Interviewer: How does a small protein grip a site that combines greasy side chains, charged helices and a strand whose backbone needs hydrogen-bond partners? That is the problem posed by this antibiotic biosynthesis monooxygenase from Peptostreptococcus.

The target is: MLTVFVRVKVKPNFEDDYVAAAKALVKSSRKELENITYDFCRIDGSDHEYCFVERWESYSSLEKHQASQHYIDAKAVFEELVEDIQTTIGEMI

The starting minibinder, of 69 residues, is: QRYVSNFNYRQKDRLIRMLEEQLEALREQGDGARARELEEIIRLLAAVENEEEFQEVFRSTRAEFYLAF

Co-folded model of the target and the binder:
């Protein structure tokens, strides 16, 4: 079981467009059979920072997610809206 | 220069495997342009030999967008 934490800083004035695209990604990702949780959050105390908090059954599950059409489509949008992005993957012990 | 990925050189082989799965999906969808971009990223990552080279490739290609969210 993997936990994925993604921290995102959005370009000023693109927050509404980013949030709309991110919510669509959440909906599609939660339909994946091997997705355990997929949460999108605003970072408390920031107008421009957000995070994804995800749990997947395995690295294979995460690989299928990253190869999915909804991931590929979201990536194309996010590349234009995001100023900075950092990802951490942890294995549950 | 403030951009530093939380991924690192020790994860290189795993990250390449994850990107190869995406490449196969792009090829199956017939998305030749995105497949060529990803092929180049994989080639550059396979050639890195240390942490500094790894971070430079990750930053310059924006590879994290293939592996995040």
């Amino acid at each position: 079981m993997l936990t994925v934490f993604v921290r995102v800083k959005v370009k000023p004035n693109f927050e509404d467009d980013y949030v709309a695209a991110a919510k669509a990604l959440v909906k599609s990702s939660r339909k994946e059979l091997e997705n355990i949780t997929y949460d999108f959050c605003r970072i408390d105390g920031s107008d421009h920072e957000y995070c994804f908090v995800e749990r997947w059954e395995s690295y294979s599950s995460l690989e299928k997610h990253q190869a999915s059409q909804h991931y590929i489509d979201a990536k194309a949008v996010f590349e234009e809206l995001v100023e900075d992005i950092q990802t951490t993957i942890g294995e549950m012990i | 220069q403030r951009y530093v990925s939380n991924f690192n050189y020790r994860q290189k082989d795993r990250l390449i495997r994850m990107l190869e799965e995406q490449l196969e999906a792009l090829r199956e969808q017939g998305d030749g342009a995105r497949a060529r971009e990803l092929e180049e990223i994989i080639r550059l990552l396979a050639a890195v030999e240390n942490e500094e080279e790894f971070q430079e490739v990750f930053r310059s290609t924006r590879a994290e967008f293939y592996l995040a969210f």

Designer: It must match each kind of surface at once. All structures and outcomes here are computed predictions, with no measurement of binding behind them.

Interviewer: What do the binder swaps R14F and L67R do?

Designer: Arg14 hydrogen-bonds to target Tyr59, and the Leu67 backbone to target Gln66 and Tyr71. The variant is far inferior by the score, so the starting design remains the current lead. No reliable pose emerges to explain why.

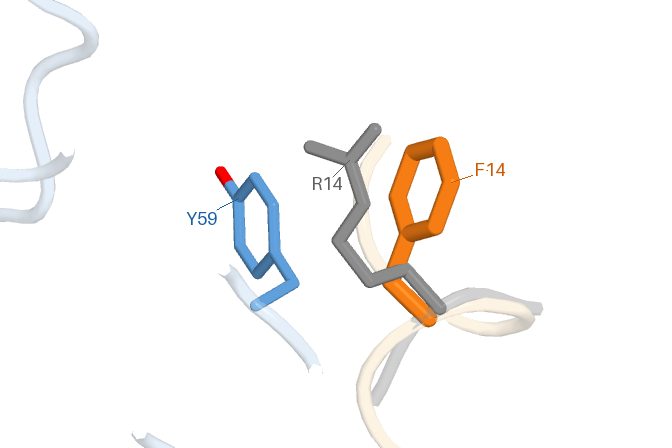
R14F near target Tyr59, overlaid on the earlier pose, with the old side chain gray, the new orange and target residues blue. Only one of the repeated predictions is pictured each time, with dashes for its possible hydrogen bonds; the text goes by what most predictions agree on, which may be fewer bonds.

Interviewer: And F65W with Y66L?

Designer: Phe65 lies against target Lys75, Phe78, Glu79, Val82 and Ile85, and Tyr66 against Lys75. Both backbones bond to target Tyr71. The pair is predicted to be damaging. Its placement is uncertain, and neither swap can be singled out.

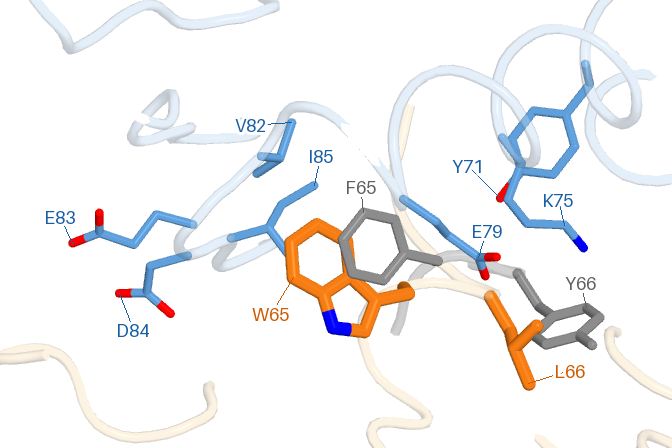
F65W and Y66L near target Tyr71, Lys75, Glu79 and Ile85.

Interviewer: What about R14D, E64A and F65W?

Designer: Arg14 and Phe65 sit as before, while Glu64 touches target Ile85 and Gln86 and bonds to Thr87. This variant is superior by the score and becomes the current lead. Asp14 rests on target Tyr59, Ala64 only grazes the target strand, and Trp65 covers target Lys75, Phe78, Glu79 and Ile85. Binder Arg2 and Val4 gain backbone bonds to Ile85, so a smaller residue 64 may let the strands pair, though no swap is isolated. Tryptophan at 65 is evidently acceptable in this company.

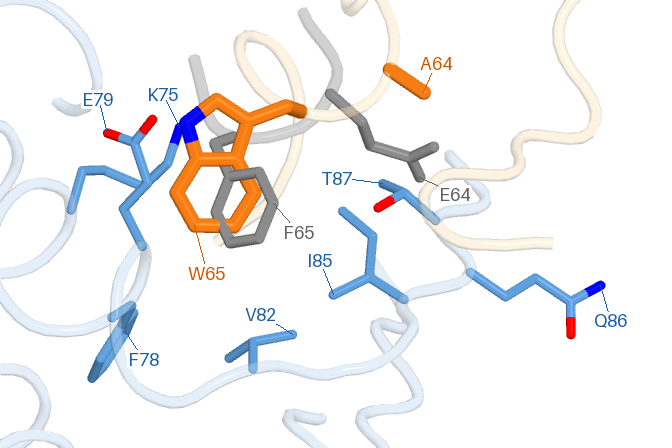
F65W and E64A beside target Lys75, Phe78, Ile85 and Thr87.

Interviewer: How does F69Q fare?

Designer: The binder's terminal Phe69 nestles among target Val6, Val8, Phe52, Lys75 and Phe78, its backbone bonded to Tyr38 and His65. The swap is predicted to be severely damaging. Gln69 still bonds to those two but now touches target Val4, Glu54 and Gln66. An amide probably cannot replace a ring in this largely hydrophobic pocket.

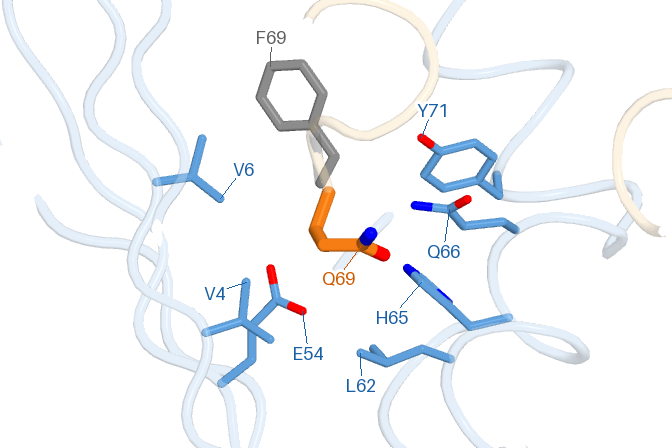
F69Q among target Val4, Val6, Glu54, His65 and Gln66.

Interviewer: What of R2S with A25I?

Designer: The Arg2 backbone bonds to target Asp84 and Ile85, and Ala25, in the binder's first helix, meets target Ala67. The result is far inferior by the score, with no dependable pose. Isoleucine might crowd a close approach between helices, but either swap could be responsible.

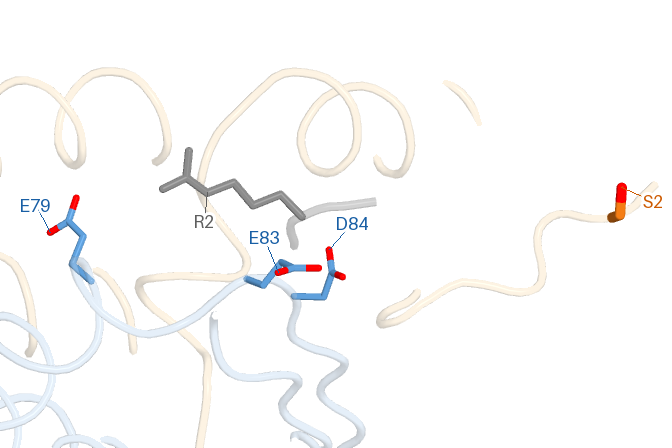
R2S overlaid on the earlier pose, near target Glu79, Glu83 and Asp84.

Interviewer: And R2N, Y9F and M18L?

Designer: Arg2 pairs with the target strand, Tyr9 has no lasting contact, and Met18 lies on target Tyr59, Leu62 and Glu63. The swaps are predicted to be tolerated, without gain, and are not kept. Asn2 maintains the pairing and Leu18 has methionine's neighbours, which may explain the tie, although binder Gln11 loses its bond to target Tyr59.

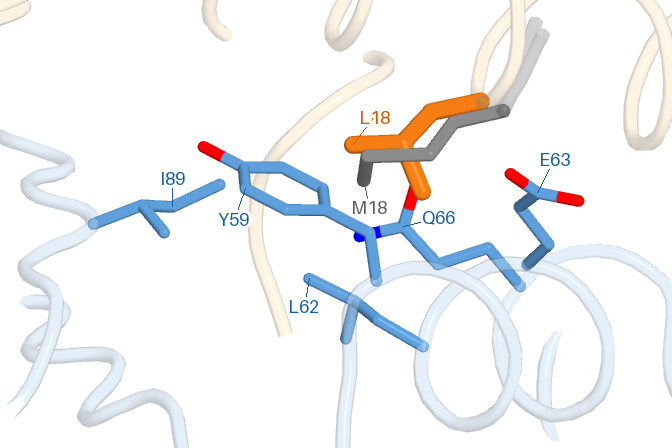
M18L against target Tyr59, Leu62 and Glu63.

Interviewer: What happens with Q1P and M18I?

Designer: Gln1 just brushes target Asp84, and Met18 occupies that same helical patch. The pair is predicted to be advantageous and is carried forward. Pro1 makes only glancing contact, while Ile18 adds target Gln66 to the patch. Binder Arg17 stays against target Glu63 but loses their salt bridge. A snugger fit of the branched isoleucine is plausible, though proline may contribute.

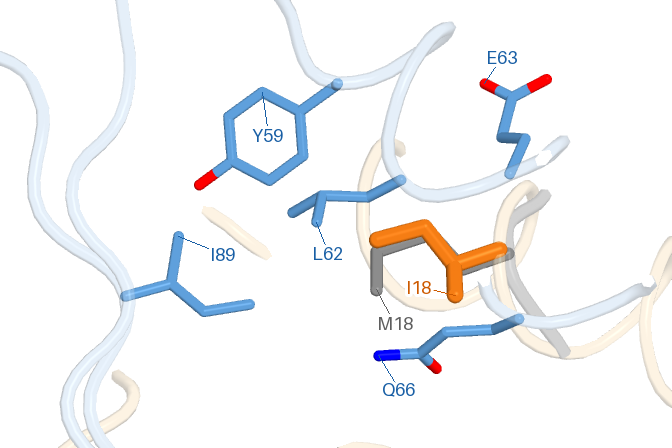
M18I against target Tyr59, Leu62, Glu63 and Gln66.

Interviewer: How about R62N and Y66N?

Designer: In the binder's fourth helix, Arg62 forms a salt bridge with target Glu79, and the Tyr66 backbone bonds to target Tyr71. By the score, this variant is far inferior. Asn62 loses steady contact, and Asn66 bonds to target Gln66 and Lys75 instead. Those bonds may not repay the loss of a charge pair and an aromatic ring.

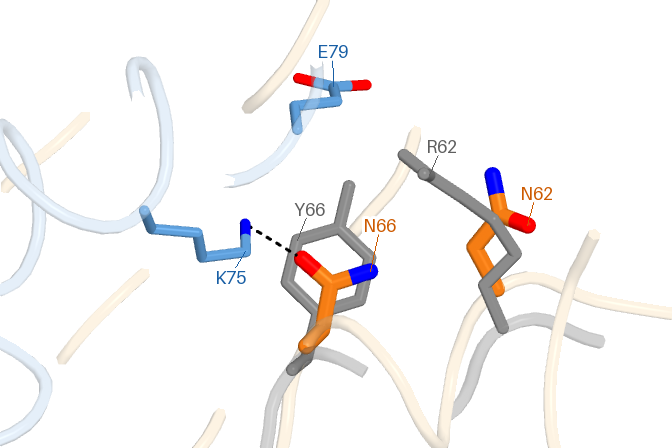
Y66N and R62N near target Lys75 and Glu79.

Interviewer: And Q29N, W65F and F69H?

Designer: Gln29 bonds to target Gln69 and touches Ile72, Trp65 spans target helix and strand, and Phe69 fills the pocket. The combination is predicted to be strongly damaging. Asn29 loses target Ile72, and Phe65 loses target Phe78, Val82 and Ile85. His69 bonds to target Tyr18 but leaves Val6 and Val8. Each gives up some hydrophobic contacts, a likely shared cause.

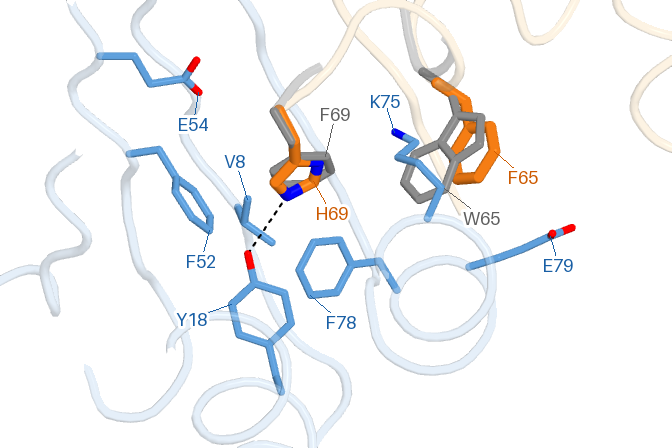
F69H and W65F with target Val8, Tyr18, Phe52 and Phe78.

Interviewer: What do V4W, Q29K and A64I give?

Designer: Val4 pairs with target Ile85 and Thr87 and touches Gln86, Gln29 bonds to target Gln69, and Ala64 skims the target strand. The variant is far inferior by the score. Trp4 keeps the pairing, Lys29 trades its bond for a salt bridge to target Asp73, and Ile64 hardly makes contact. Bonds from binder Asn6 to target Thr88 and binder Phe69 to target Tyr38 disappear, so added bulk may shift the binder.

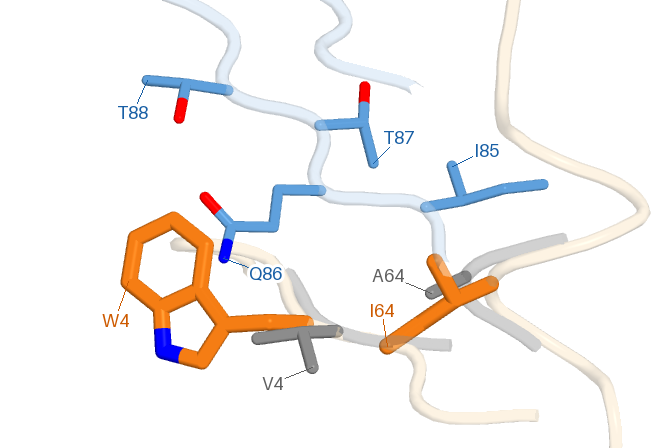
V4W and A64I along target Ile85 to Thr88.

Interviewer: What about I18W, Q22M and A64Y?

Designer: Ile18 sits in its helical patch, Gln22 leans on target Gln66, and Ala64 lies near target Thr87. These swaps are predicted to be highly damaging, and no trustworthy pose results. Two large rings may overfill the interface, but there are no contacts to confirm that.

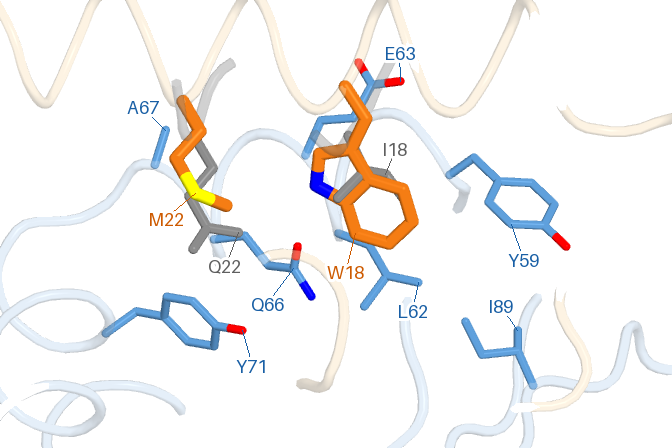
I18W and Q22M near target Tyr59, Leu62, Gln66 and Tyr71.

Interviewer: And R17Y with R34V?

Designer: Arg17 rests on target Glu63, and Arg34, in the binder's second helix, forms a salt bridge with target Glu79. The pair is inferior by the score. Tyr17 scarcely reaches Glu63, Val34 has no steady partner, and binder Gln29 leaves target Ile72. Removing positive charges beside acidic residues is a plausible cost.

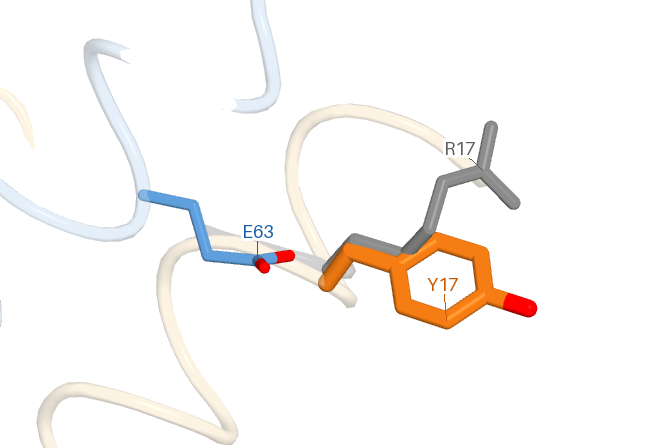
R17Y beside target Glu63.

Interviewer: How do F7L and S60G fare?

Designer: Phe7, in a binder loop, covers target Thr87, Thr88 and Ile89, while Ser60 has no regular target contact. The variant is superior by the score and becomes the current lead. Leu7 retains Thr88 and Ile89, and Gly60 stays out of contact. Binder Arg17 regains its salt bridge, and binder Gln22 and Ala64 bond to target Gln66 and Thr87, respectively. The smaller leucine may let the binder settle, or glycine may act indirectly.

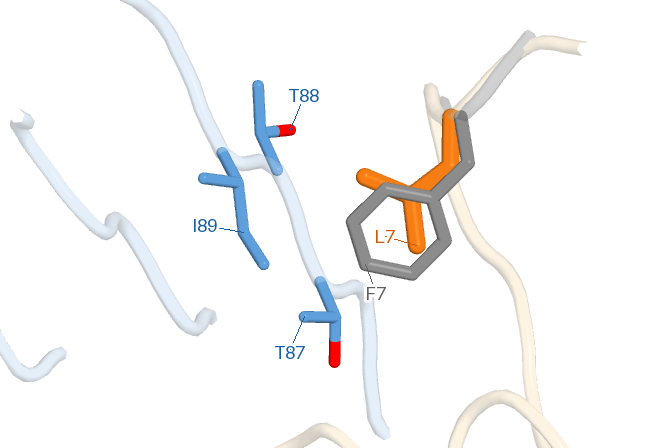
F7L beside target Thr87, Thr88 and Ile89.

Interviewer: What of R34H with A68T?

Designer: Arg34 pairs with target Glu79, and Ala68 touches target Val6, its backbone bonded to Tyr71. The variant is about level by the score and is not adopted. His34 hydrogen-bonds to Glu79, while Thr68 leaves Val6 for target Ile85 and a bond to Thr87. Binder Gln22 and Ala64 lose their new bonds, so gains and losses may cancel.

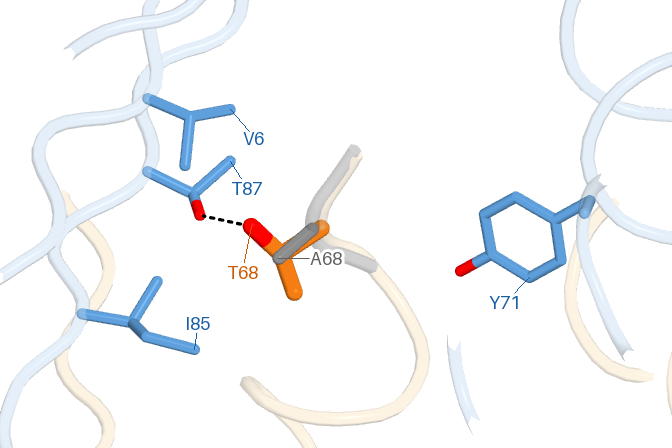
A68T among target Val6, Tyr71, Ile85 and Thr87.

Interviewer: And R34H with Q22E?

Designer: Arg34 has that same salt bridge, and Gln22 bonds to target Gln66. The pair is predicted to be tolerated, leaving the current lead unchanged. Glu22 keeps its bond and adds a salt bridge to target Lys75, while His34 again bonds to target Glu79. Losing the salt bridges of binder Arg17 and Arg34 perhaps offsets the new one.

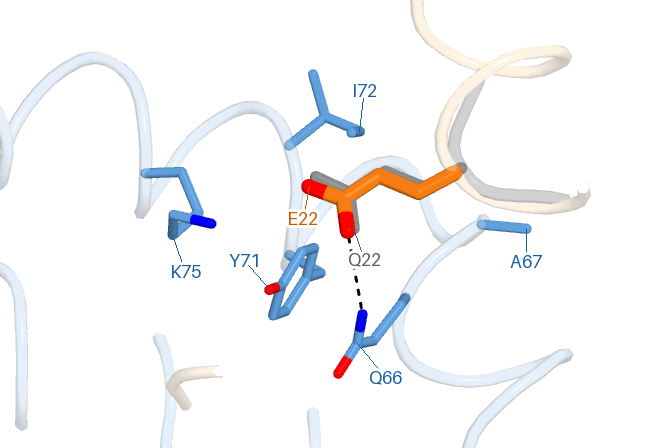
Q22E near target Gln66, Tyr71 and Lys75.

Interviewer: What does V4S do?

Designer: Val4 pairs backbone to backbone with target Ile85 and Thr87 and leans on Gln86. This single swap is predicted to be advantageous and is kept. Ser4 preserves the pairing and adds a side-chain bond to the Ile85 backbone. Binder Ser5 now meets target Thr87, though binder Leu26 leaves target Ile72. A small hydroxyl probably suits this polar strand edge better than valine's methyl groups.

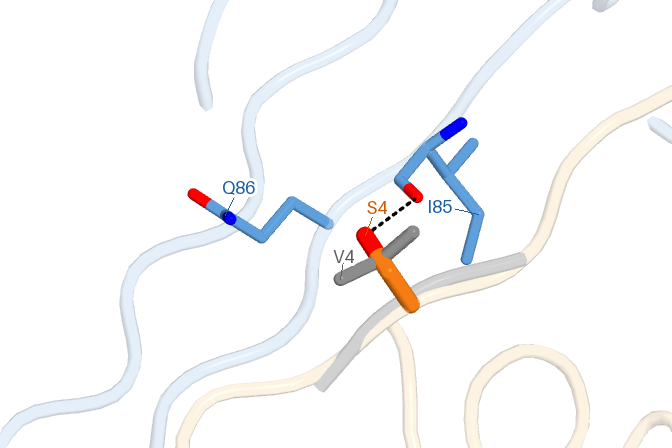
V4S beside target Ile85 and Gln86.

Interviewer: How about I18V, A64G and F69S?

Designer: Ile18 holds its patch, the Ala64 backbone bonds to target Thr87, and Phe69 occupies the pocket. The variant is far inferior by the score. Val18 loses target Tyr59, Gly64 loses its bond, and Ser69 bonds to target Tyr38 and Glu54 with none of the ring's packing. The emptied pocket is a likely contributor, given F69Q.

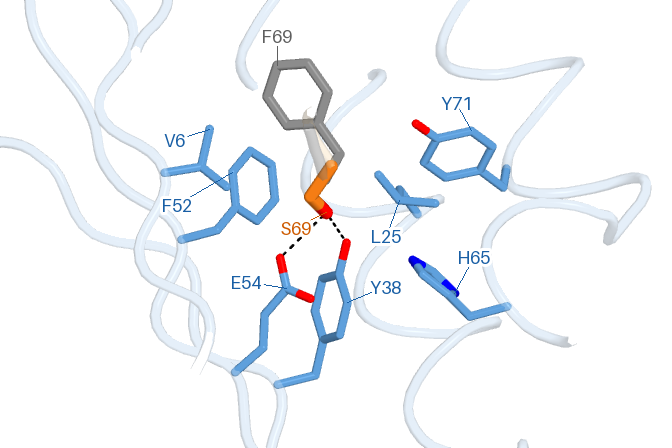
F69S among target Val6, Tyr38, Phe52 and Glu54.

Interviewer: And R2K with R62M?

Designer: Arg2 pairs with the backbone of target Glu83 and Ile85 and lies against Asp84, while Arg62 bridges to target Glu79. The swaps are predicted to be very damaging, with no credible placement. Methionine cannot form that salt bridge, which may matter, but its effect is not separated from lysine's.

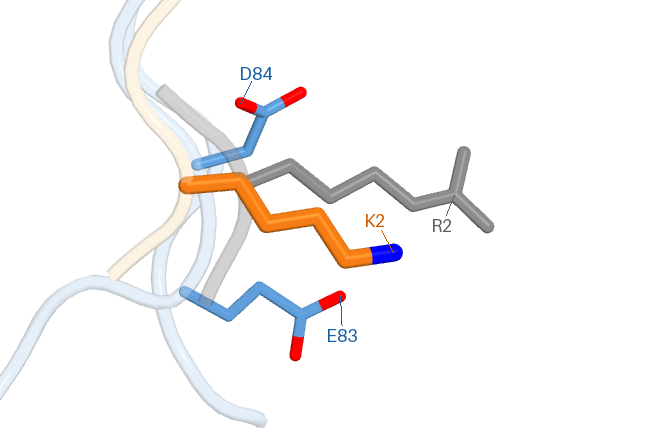
R2K overlaid on the earlier pose, near target Glu83 and Asp84.

Interviewer: Which design comes out best overall?

Designer: The one carrying Q1P, V4S, F7L, R14D, M18I, S60G, E64A and F65W, which is far superior to the start by the score.

Its sequence is: PRYSSNLNYRQKDDLIRILEEQLEALREQGDGARARELEEIIRLLAAVENEEEFQEVFRGTRAAWYLAF

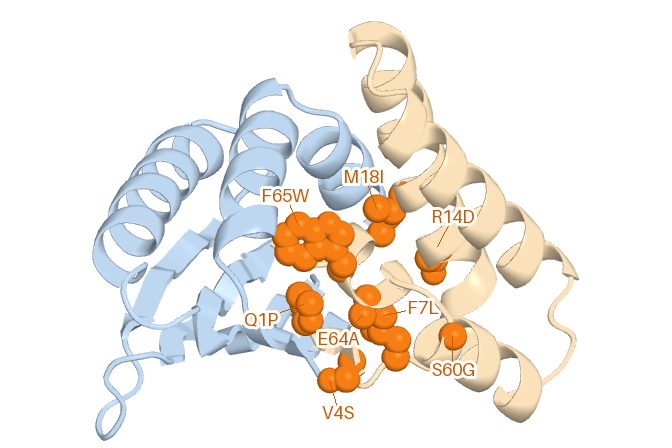
The final complex, with the target pale blue, the binder pale orange and side chains that differ from the start as orange spheres.

Interviewer: So what does this target want from a binder?

Designer: The predictions favor a hydrophobic ring at binder position 69, among target Val6, Val8, Phe52 and Phe78. They also favor a binder strand paired with target Glu83 to Thr87, with a small hydrogen-bonding serine at position 4. Single swaps support both side-chain choices.

The rest is inferred from combined swaps. On the binder, the favored pattern is a broad tryptophan at 65, a small alanine at 64, leucine at 7, and a medium aliphatic residue at 18 against target Tyr59 and Leu62. Target Glu79 appears to want partners: arginine at binder 62, and arginine or histidine at 34.

The predictions argue against polar replacements at binder 69 and, less directly, against removing Arg62 or adding bulk at 4, 18, 25 and 64. They favor new hydrogen bonds that leave the hydrophobic pocket filled.